Editing a nanobody against a DnaB-like helicase domain

The target is a DNA helicase DnaB-like N-terminal domain-containing protein from unclassified Acidobacteriota.

Target sequence: MPTREEILATEAKVLQAMCAGTPEGTVWDQGMLLLGAYPFQDVIHQLIFDTLQEINTDLPAVIRQQLAARLTRKGFPAVDTEKFLAASVLAGEEAVALMKKLREWSRGEVRPDATVR

Starting nanobody, numbered sequentially rather than by an antibody scheme: EVQLVESGGGLVQPGGSLRLSCAASGVTTSNSIMGWFRQAPGKGREFVATHDIYDGSVRTNYADSVKGRFTISRDNAGNSVYLQMNSLRAEDTAVYYCLFVSESPDGGFIRNYYWGQGTQVTVSS

Computed backbone of the complex, before any changes:
Amino acid sequence: MPTREEILATEAKVLQAMCAGTPEGTVWDQGMLLLGAYPFQDVIHQLIFDTLQEINTDLPAVIRQQLAARLTRKGFPAVDTEKFLAASVLAGEEAVALMKKLREWSRGEVRPDATVR
Amino acid sequence: EVQLVESGGGLVQPGGSLRLSCAASGVTTSNSIMGWFRQAPGKGREFVATHDIYDGSVRTNYADSVKGRFTISRDNAGNSVYLQMNSLRAEDTAVYYCLFVSESPDGGFIRNYYWGQGTQVTVSS
């Protein structure tokens, strides 16, 4: 079982890859599919993901343009967005593998948007 | 080899309906995710809907812009995903792409995810 510290570090890496892309290109779309119902452990991580859903684009330049402004409008001007907008060093397949790990680690948790009984 | 084939696109008036299909072959469907994305000319790709089979349970998620109008579903075998699109608007005009991701750690897949070729939806009066 992963530690909370390991979970939070993994969440940050995945969000960075979704926001800034990887050297091989965007993984934003895989993140939208894999993490749509994933319950982020860090409140700021969940807020960033929710904001990515609102922006709803795979274009890193648009995400960079809008992320801080949208967080400010939501009442969170102090979020350090630059660490998530820094270029990711993960390979694209590594980022997707980490997304799958987050889903596996959250196994059995109640998810807010679940529509299945 | 995984292959995804989309169909069902076309030209429709505002307020009309279309049903998209995506047939997957070469896949294992337990613990898998299928979904729809779309891209309009000159714009980035955007998320539309997800059908997620996780530990025998089904979860769906929708972009805010399509909630209440679009419904994602799968056939009983899980090989095909469908997108029922009602109350269509001009802003729904795009190429719609199917995506497949398996949760299996070792499922024999070459890549972590697979895309279809796209099907055009045009909403115009």

Every structure and every verdict on binding here comes from computation, not experiment.

The predicted affinity conferred by I33W/D55T trails far behind that of the starting nanobody, our first incumbent. In the incumbent, Ile33 of CDR1 rests against the target's Leu33, Leu34 and Arg103, while Asp55 of CDR2 forms a salt bridge with target Arg107. Tryptophan adds bulk and threonine removes a charge, but the variant has no reliable pose to show which matters.

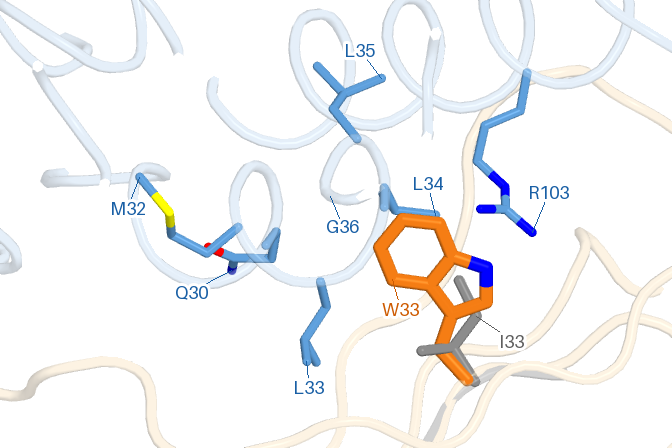
I33W near target Leu33, Leu34 and Arg103, with the variant laid onto the earlier pose; the old side chain is gray, the new one orange and the target's residues blue. Dashes in these pictures mark polar contacts in a single prediction; the discussion ignores those that don't recur across predictions.

Modelled binding, given S57R, drops. Ser57 in CDR2 has no steady contact with the target, and the arginine only grazes target Gly108. Extra positive charge may be unwelcome near the target's arginines, though the contacts offer no clear explanation.

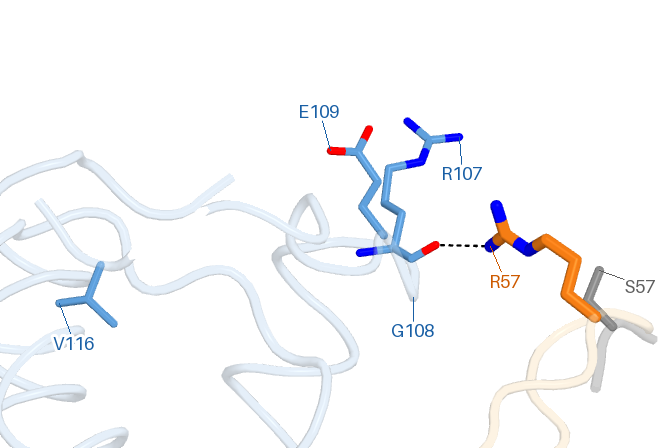
S57R with target Arg107, Gly108, Glu109 and Val116.

The computed grip of the N112F variant loosens sharply. Asn112 in CDR3 lies against target Val96, which might seem to invite a hydrophobic replacement. With phenylalanine, however, no dependable pose emerges, perhaps because the rigid ring needs more room than this spot offers.

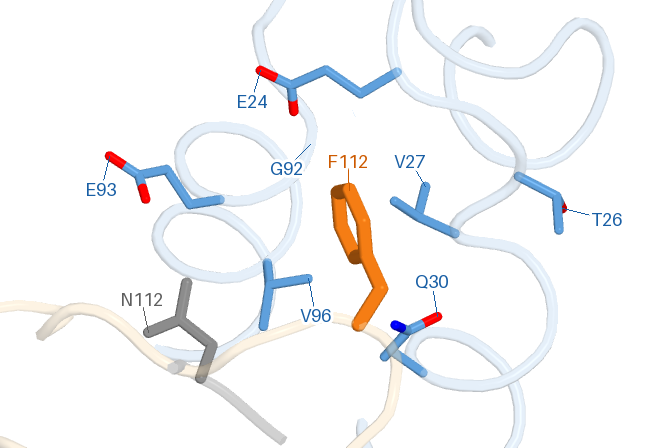
N112F, laid onto the earlier pose, with target Gln30, Glu93 and Val96.

Consider I33W/T50R. Relative to the incumbent, predicted affinity is lowered. The binder's Trp33 keeps the isoleucine's partners, target Leu33, Leu34 and Arg103. In CDR2, Arg50 touches target Leu33 as the threonine does, and also reaches target Gly36, hydrogen-bonding to its backbone. The pose shifts, possibly to accommodate the larger side chains, and the added contacts bring no net benefit.

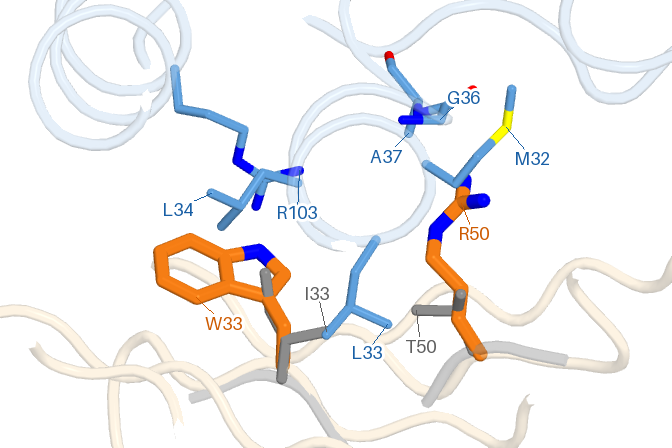
I33W/T50R with target Leu33, Leu34, Gly36 and Arg103.

Expected binding with I33F/Y54R worsens greatly. The incumbent's Tyr54, in CDR2, lies along target Arg103 and Arg107 and hydrogen-bonds to the Arg103 backbone. The variant docks differently: its Phe33 meets target Val43 and Gln46, and its Arg54 meets Pro39, Phe40 and Gln46. An arginine would plausibly be repelled at the old site, but the phenylalanine may share responsibility.

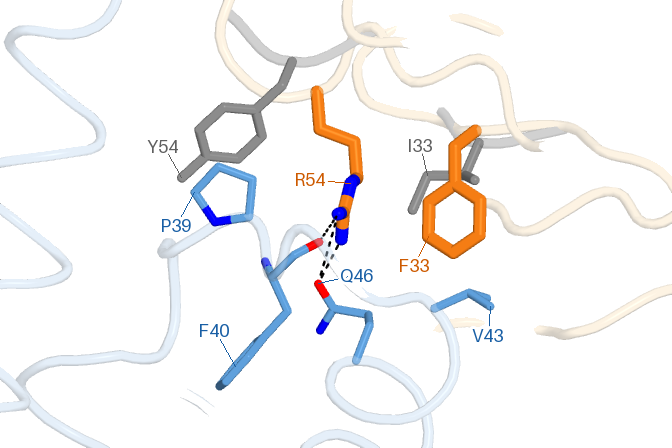
I33F/Y54R with target Pro39, Phe40, Val43 and Gln46, the old binder laid onto the new pose.

The predicted affinity conferred by V58G exceeds that of the incumbent. Val58 in CDR2 only brushes target Thr115 and Val116, and glycine makes no steady contact at all. The gains appear in CDR3, where Asn112 now hydrogen-bonds to target Glu93 and Lys100. A more flexible CDR2 may let the whole binder settle better. V58G is carried forward.

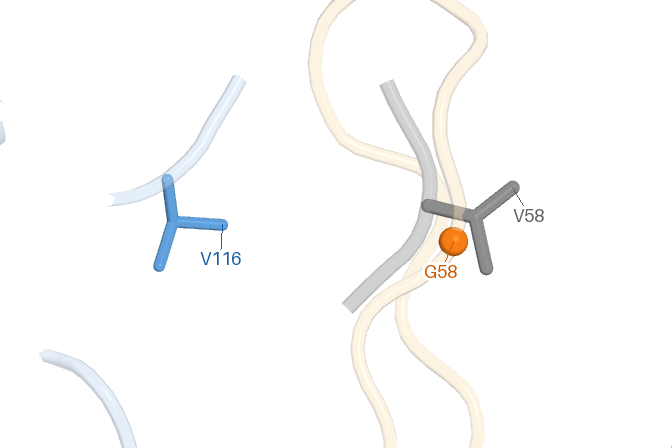
V58G beside target Val116.

Computed binding, given Y54L, drops steeply. The incumbent's Tyr54 leans on target Arg107, whereas leucine touches Arg103 instead. The pose shifts, the binder's Glu103 stops nestling against target Arg103, and its Asn112 loses a hydrogen bond to Glu93 and contact with Val96. An aromatic ring with a hydroxyl seems to suit this basic patch in a way that neither leucine nor the earlier arginine does.

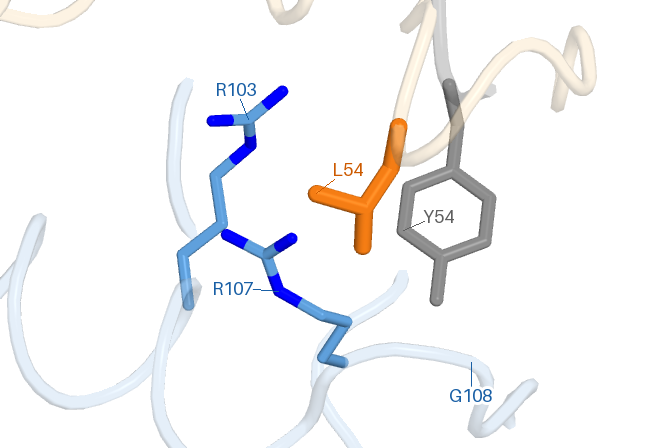
Y54L with target Arg103, Arg107 and Gly108.

The modelled grip of the V101L/R111L/N112G variant tightens. In CDR3, Val101 touches target Leu34, and the longer leucine spans both Leu33 and Leu34. The neighboring edits give up a good deal: Arg111's salt bridge to target Glu93, and Asn112's contacts with Glu93, Val96 and Lys100. Neither replacement has a steady partner.

The pose shifts, and the binder's Tyr113 gains a hydrogen bond to target Asp29, while its Ile33, Phe37 and Tyr54 each shed some contact. Better coverage of the target's leucines may outweigh the lost polar bonds, but no single edit can take the credit. All three join the incumbent.

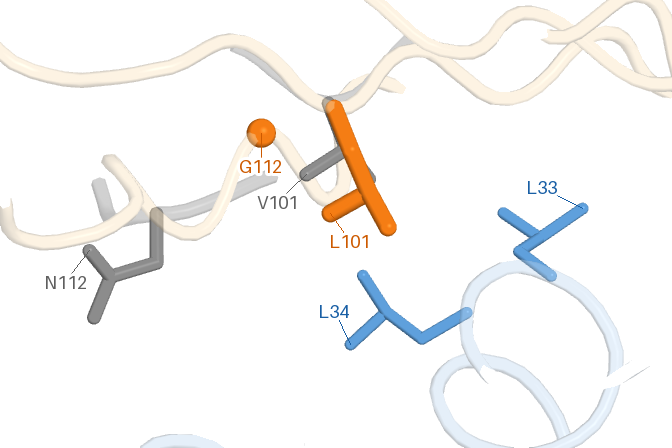
V101L and N112G with target Leu33 and Leu34, the old binder laid onto the new pose.

Consider I33N/R59L/L101Y. Predicted affinity is neither appreciably raised nor lowered. The binder's Asn33 stays against target Leu33 and Leu34 and adds hydrogen bonds to the Leu33 backbone and Arg103. Leu59 in CDR2 removes a positive charge near target Arg103 and trades contact with Val110 for Ala37. Tyr101 keeps target Leu34 but exchanges Leu33 for Val96, and Tyr113 loses its hold on target Asp29. Gains and losses appear to cancel, and the incumbent stays.

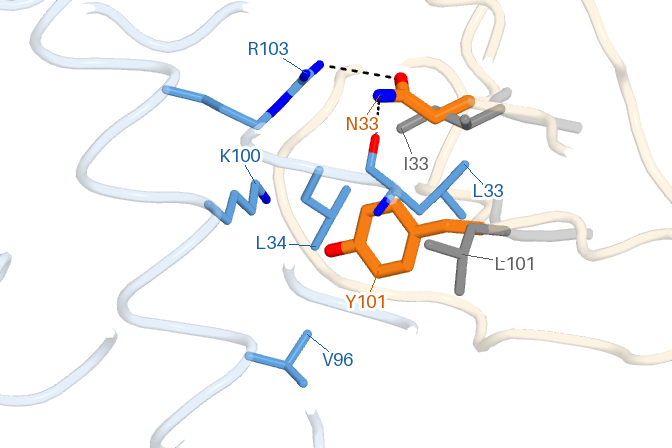
I33N and L101Y with target Leu33, Leu34, Val96, Lys100 and Arg103.

Expected binding with D52W/R59L worsens. Asp52 in CDR2 forms a salt bridge with target Arg103, which tryptophan replaces with uncharged contact against Arg103 and Ala37. Leu59 keeps the arginine's contact with target Val110. The binder's Glu103 picks up a salt bridge to target Arg103, but its Leu101 slips off Leu33. Since R59L also appears in the previous, level design, suspicion falls on the loss of the aspartate.

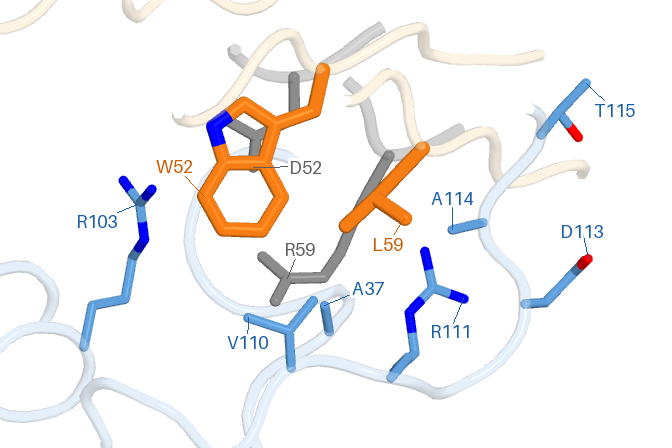
D52W/R59L with target Ala37, Arg103 and Val110.

The predicted affinity conferred by S57R, now on the newer incumbent, roughly equals that incumbent's. Serine again has no steady partner, and this time the arginine skims target Arg107. Elsewhere, the binder's Tyr54 regains target Arg107 while its Phe47 loses Met32. The edit's cost seems to depend on its surroundings, but it helps in neither setting and is left out.

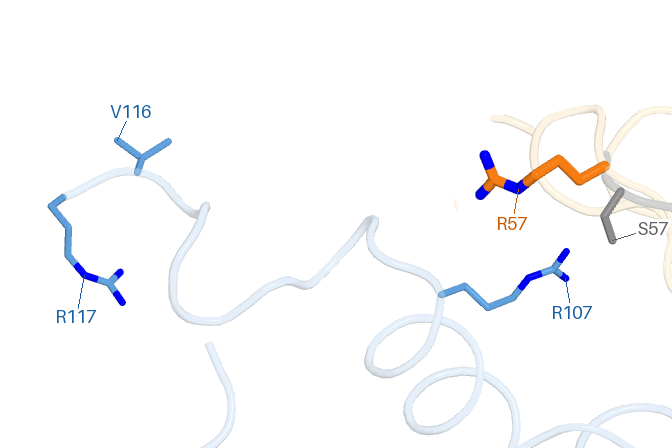
S57R with target Arg107, Val116 and Arg117.

Modelled binding, given G35D/D52P/G58E, drops drastically, and no trustworthy pose remains. Neither Gly35 in CDR1 nor Gly58 in CDR2 has a steady target contact, but acidic side chains there demand space and polar surroundings. Proline at 52 removes the charge that pairs with target Arg103 and constrains the backbone. Any of these could contribute.

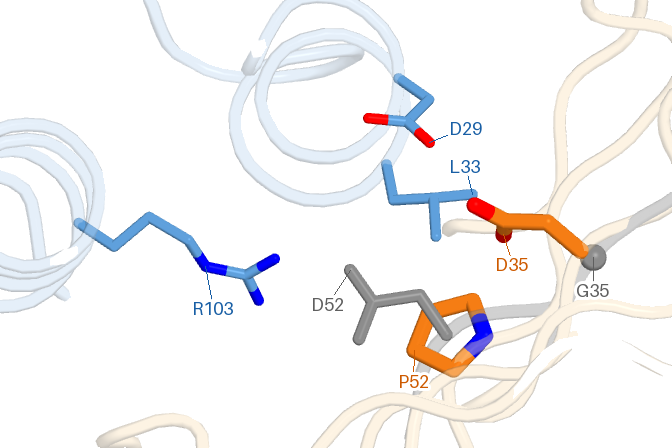
G35D and D52P, laid onto the earlier pose, with target Asp29, Leu33 and Arg103.

The computed grip of the D52N variant loosens severely. Asparagine has nearly the shape of aspartate but no charge, and the salt bridge to target Arg103 dwindles to a glancing contact. New contacts from the binder's Arg45 to target Asp29, and from Tyr54 to Arg107, do not compensate. This lone edit strongly suggests that position 52 needs its negative charge, in keeping with the tryptophan and proline designs.

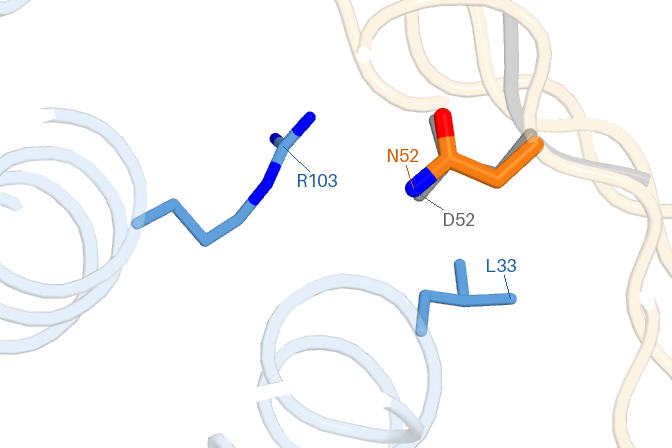
D52N with target Leu33 and Arg103.

Consider G108W. Predicted affinity is essentially unchanged. Gly108 in CDR3 hardly reaches target Lys100, whereas tryptophan spreads across the target's Lys101, Glu104, Glu109, Val110 and Arg111. The pose shifts, the binder's Tyr54 and Glu103 gain contacts, and its Leu101 loses target Leu33. A broad footprint on mostly charged residues may be worth little, especially at the expense of hydrophobic contact. The edit is not kept.

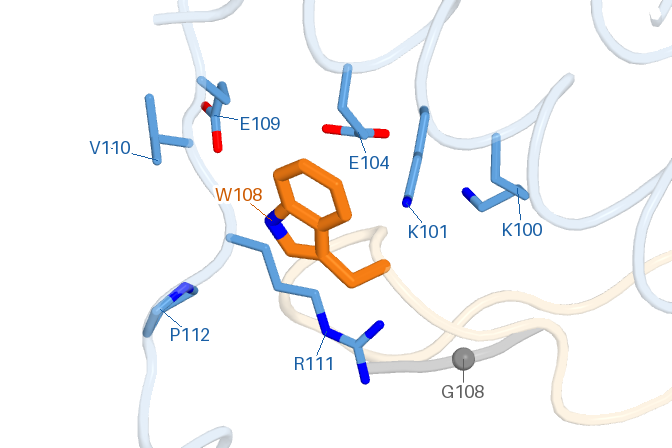
G108W with target Lys101, Glu104, Glu109, Val110 and Arg111, the old binder laid onto the new pose.

Expected binding with G107S/F109G improves. Position 107 in CDR3 has no steady contact as either glycine or serine. Phe109 lies against target Leu34 and Lys100, and its replacement instead hydrogen-bonds to Lys100 through the backbone. The binder's Leu111 now reaches target Leu34, and its Leu99 reaches Asp29. Removing the ring may let the loop settle with a leucine in its place, though the serine's part cannot be separated. Both edits enter the incumbent.

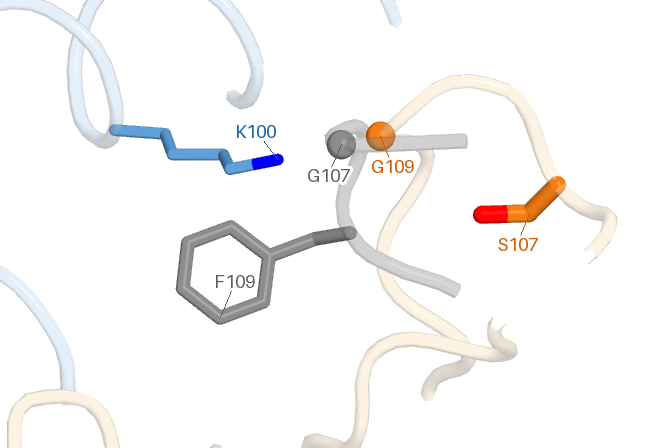
G107S/F109G with target Lys100, the old binder laid onto the new pose.

The predicted affinity conferred by N31F/R59E about matches the incumbent's. Position 31 in CDR1 has no steady partner before or after, and position 59 only grazes target Ala37 with either charge. Around target Lys100, contacts from the binder's Tyr54, Glu103 and Gly109 give way to a backbone hydrogen bond from Ser102. Both edited positions look peripheral, and the incumbent stands.

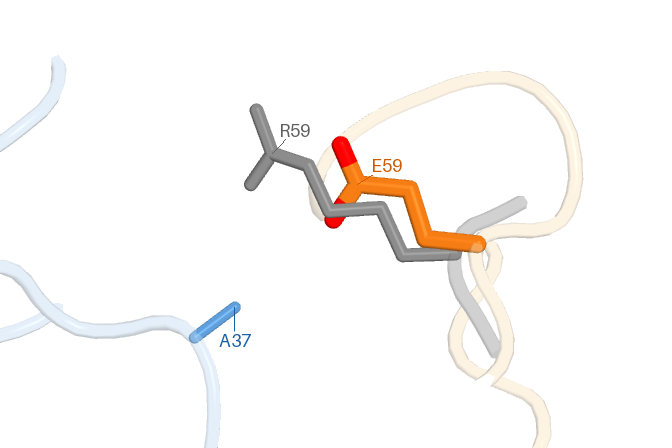
R59E beside target Ala37.

Computed binding, given P105E/L111R, stays about level. In CDR3, Pro105 just brushes target Thr115, and glutamate finds no steady partner. Restoring Arg111 gives up the leucine's contact with target Leu34 for a faint approach to Glu93, without the earlier salt bridge. The pose shifts, and the binder's Glu103 switches its salt bridge from target Lys100 to Arg103, which may help offset the loss. Neither edit is kept.

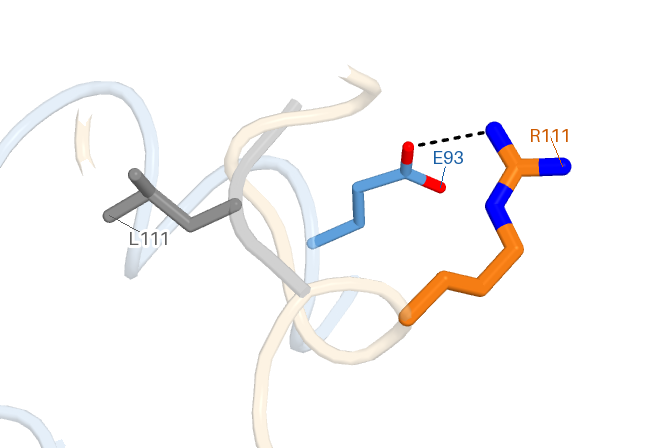
L111R beside target Glu93, the old binder laid onto the new pose.

The best design overall carries V58G/V101L/G107S/F109G/R111L/N112G. It is predicted to bind far better than the starting nanobody, with a confidently modelled interface.

Final sequence: EVQLVESGGGLVQPGGSLRLSCAASGVTTSNSIMGWFRQAPGKGREFVATHDIYDGSGRTNYADSVKGRFTISRDNAGNSVYLQMNSLRAEDTAVYYCLFLSESPDSGGILGYYWGQGTQVTVSS

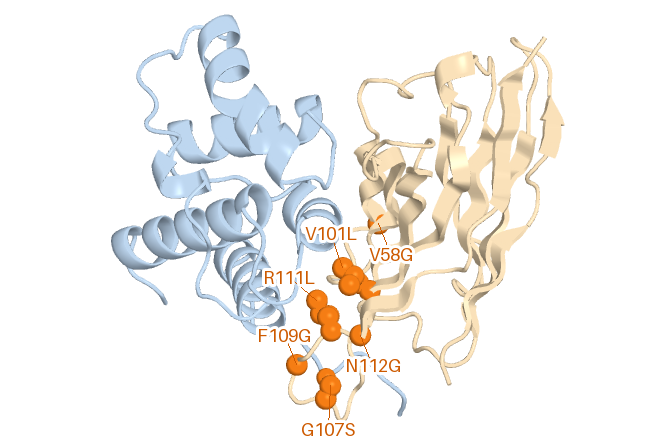
The whole final complex, with the target pale blue, the binder pale orange and the side chains that differ from the start as orange spheres.

The predictions favor a binder that covers the target's helical Leu33 and Leu34 with moderately sized hydrophobic side chains, here Ile33, Leu99, Leu101 and Leu111. Framework residues Phe37 and Phe47 extend that cover to target Met32. The binder's Tyr113 and Trp115 meet target Asp29, and its Arg45 and Phe47 use their backbones to bond with the target's Asp58 and Asn56. These framework residues and Tyr113 are never edited, so their importance is inferred from contacts alone.

On the target's basic patch of Lys100, Arg103 and Arg107, the predictions favor acidic and aromatic partners. The clearest needs are aspartate at binder position 52 and tyrosine at 54, accompanied by Asp55 and Glu103. Glycine is favored at 58, and appears in improving combinations at 109 and 112, whereas position 59 looks tolerant.

The predictions argue against neutralizing the binder's Asp52, replacing its Tyr54 or putting phenylalanine at 112. Large aromatics at 33 are also suspect, although they are only tried alongside other edits. Nor does extra reach, such as arginine at 57 or tryptophan at 108, bring any predicted gain: this target seems to favor a close fit over its leucines and complementary charge beside them.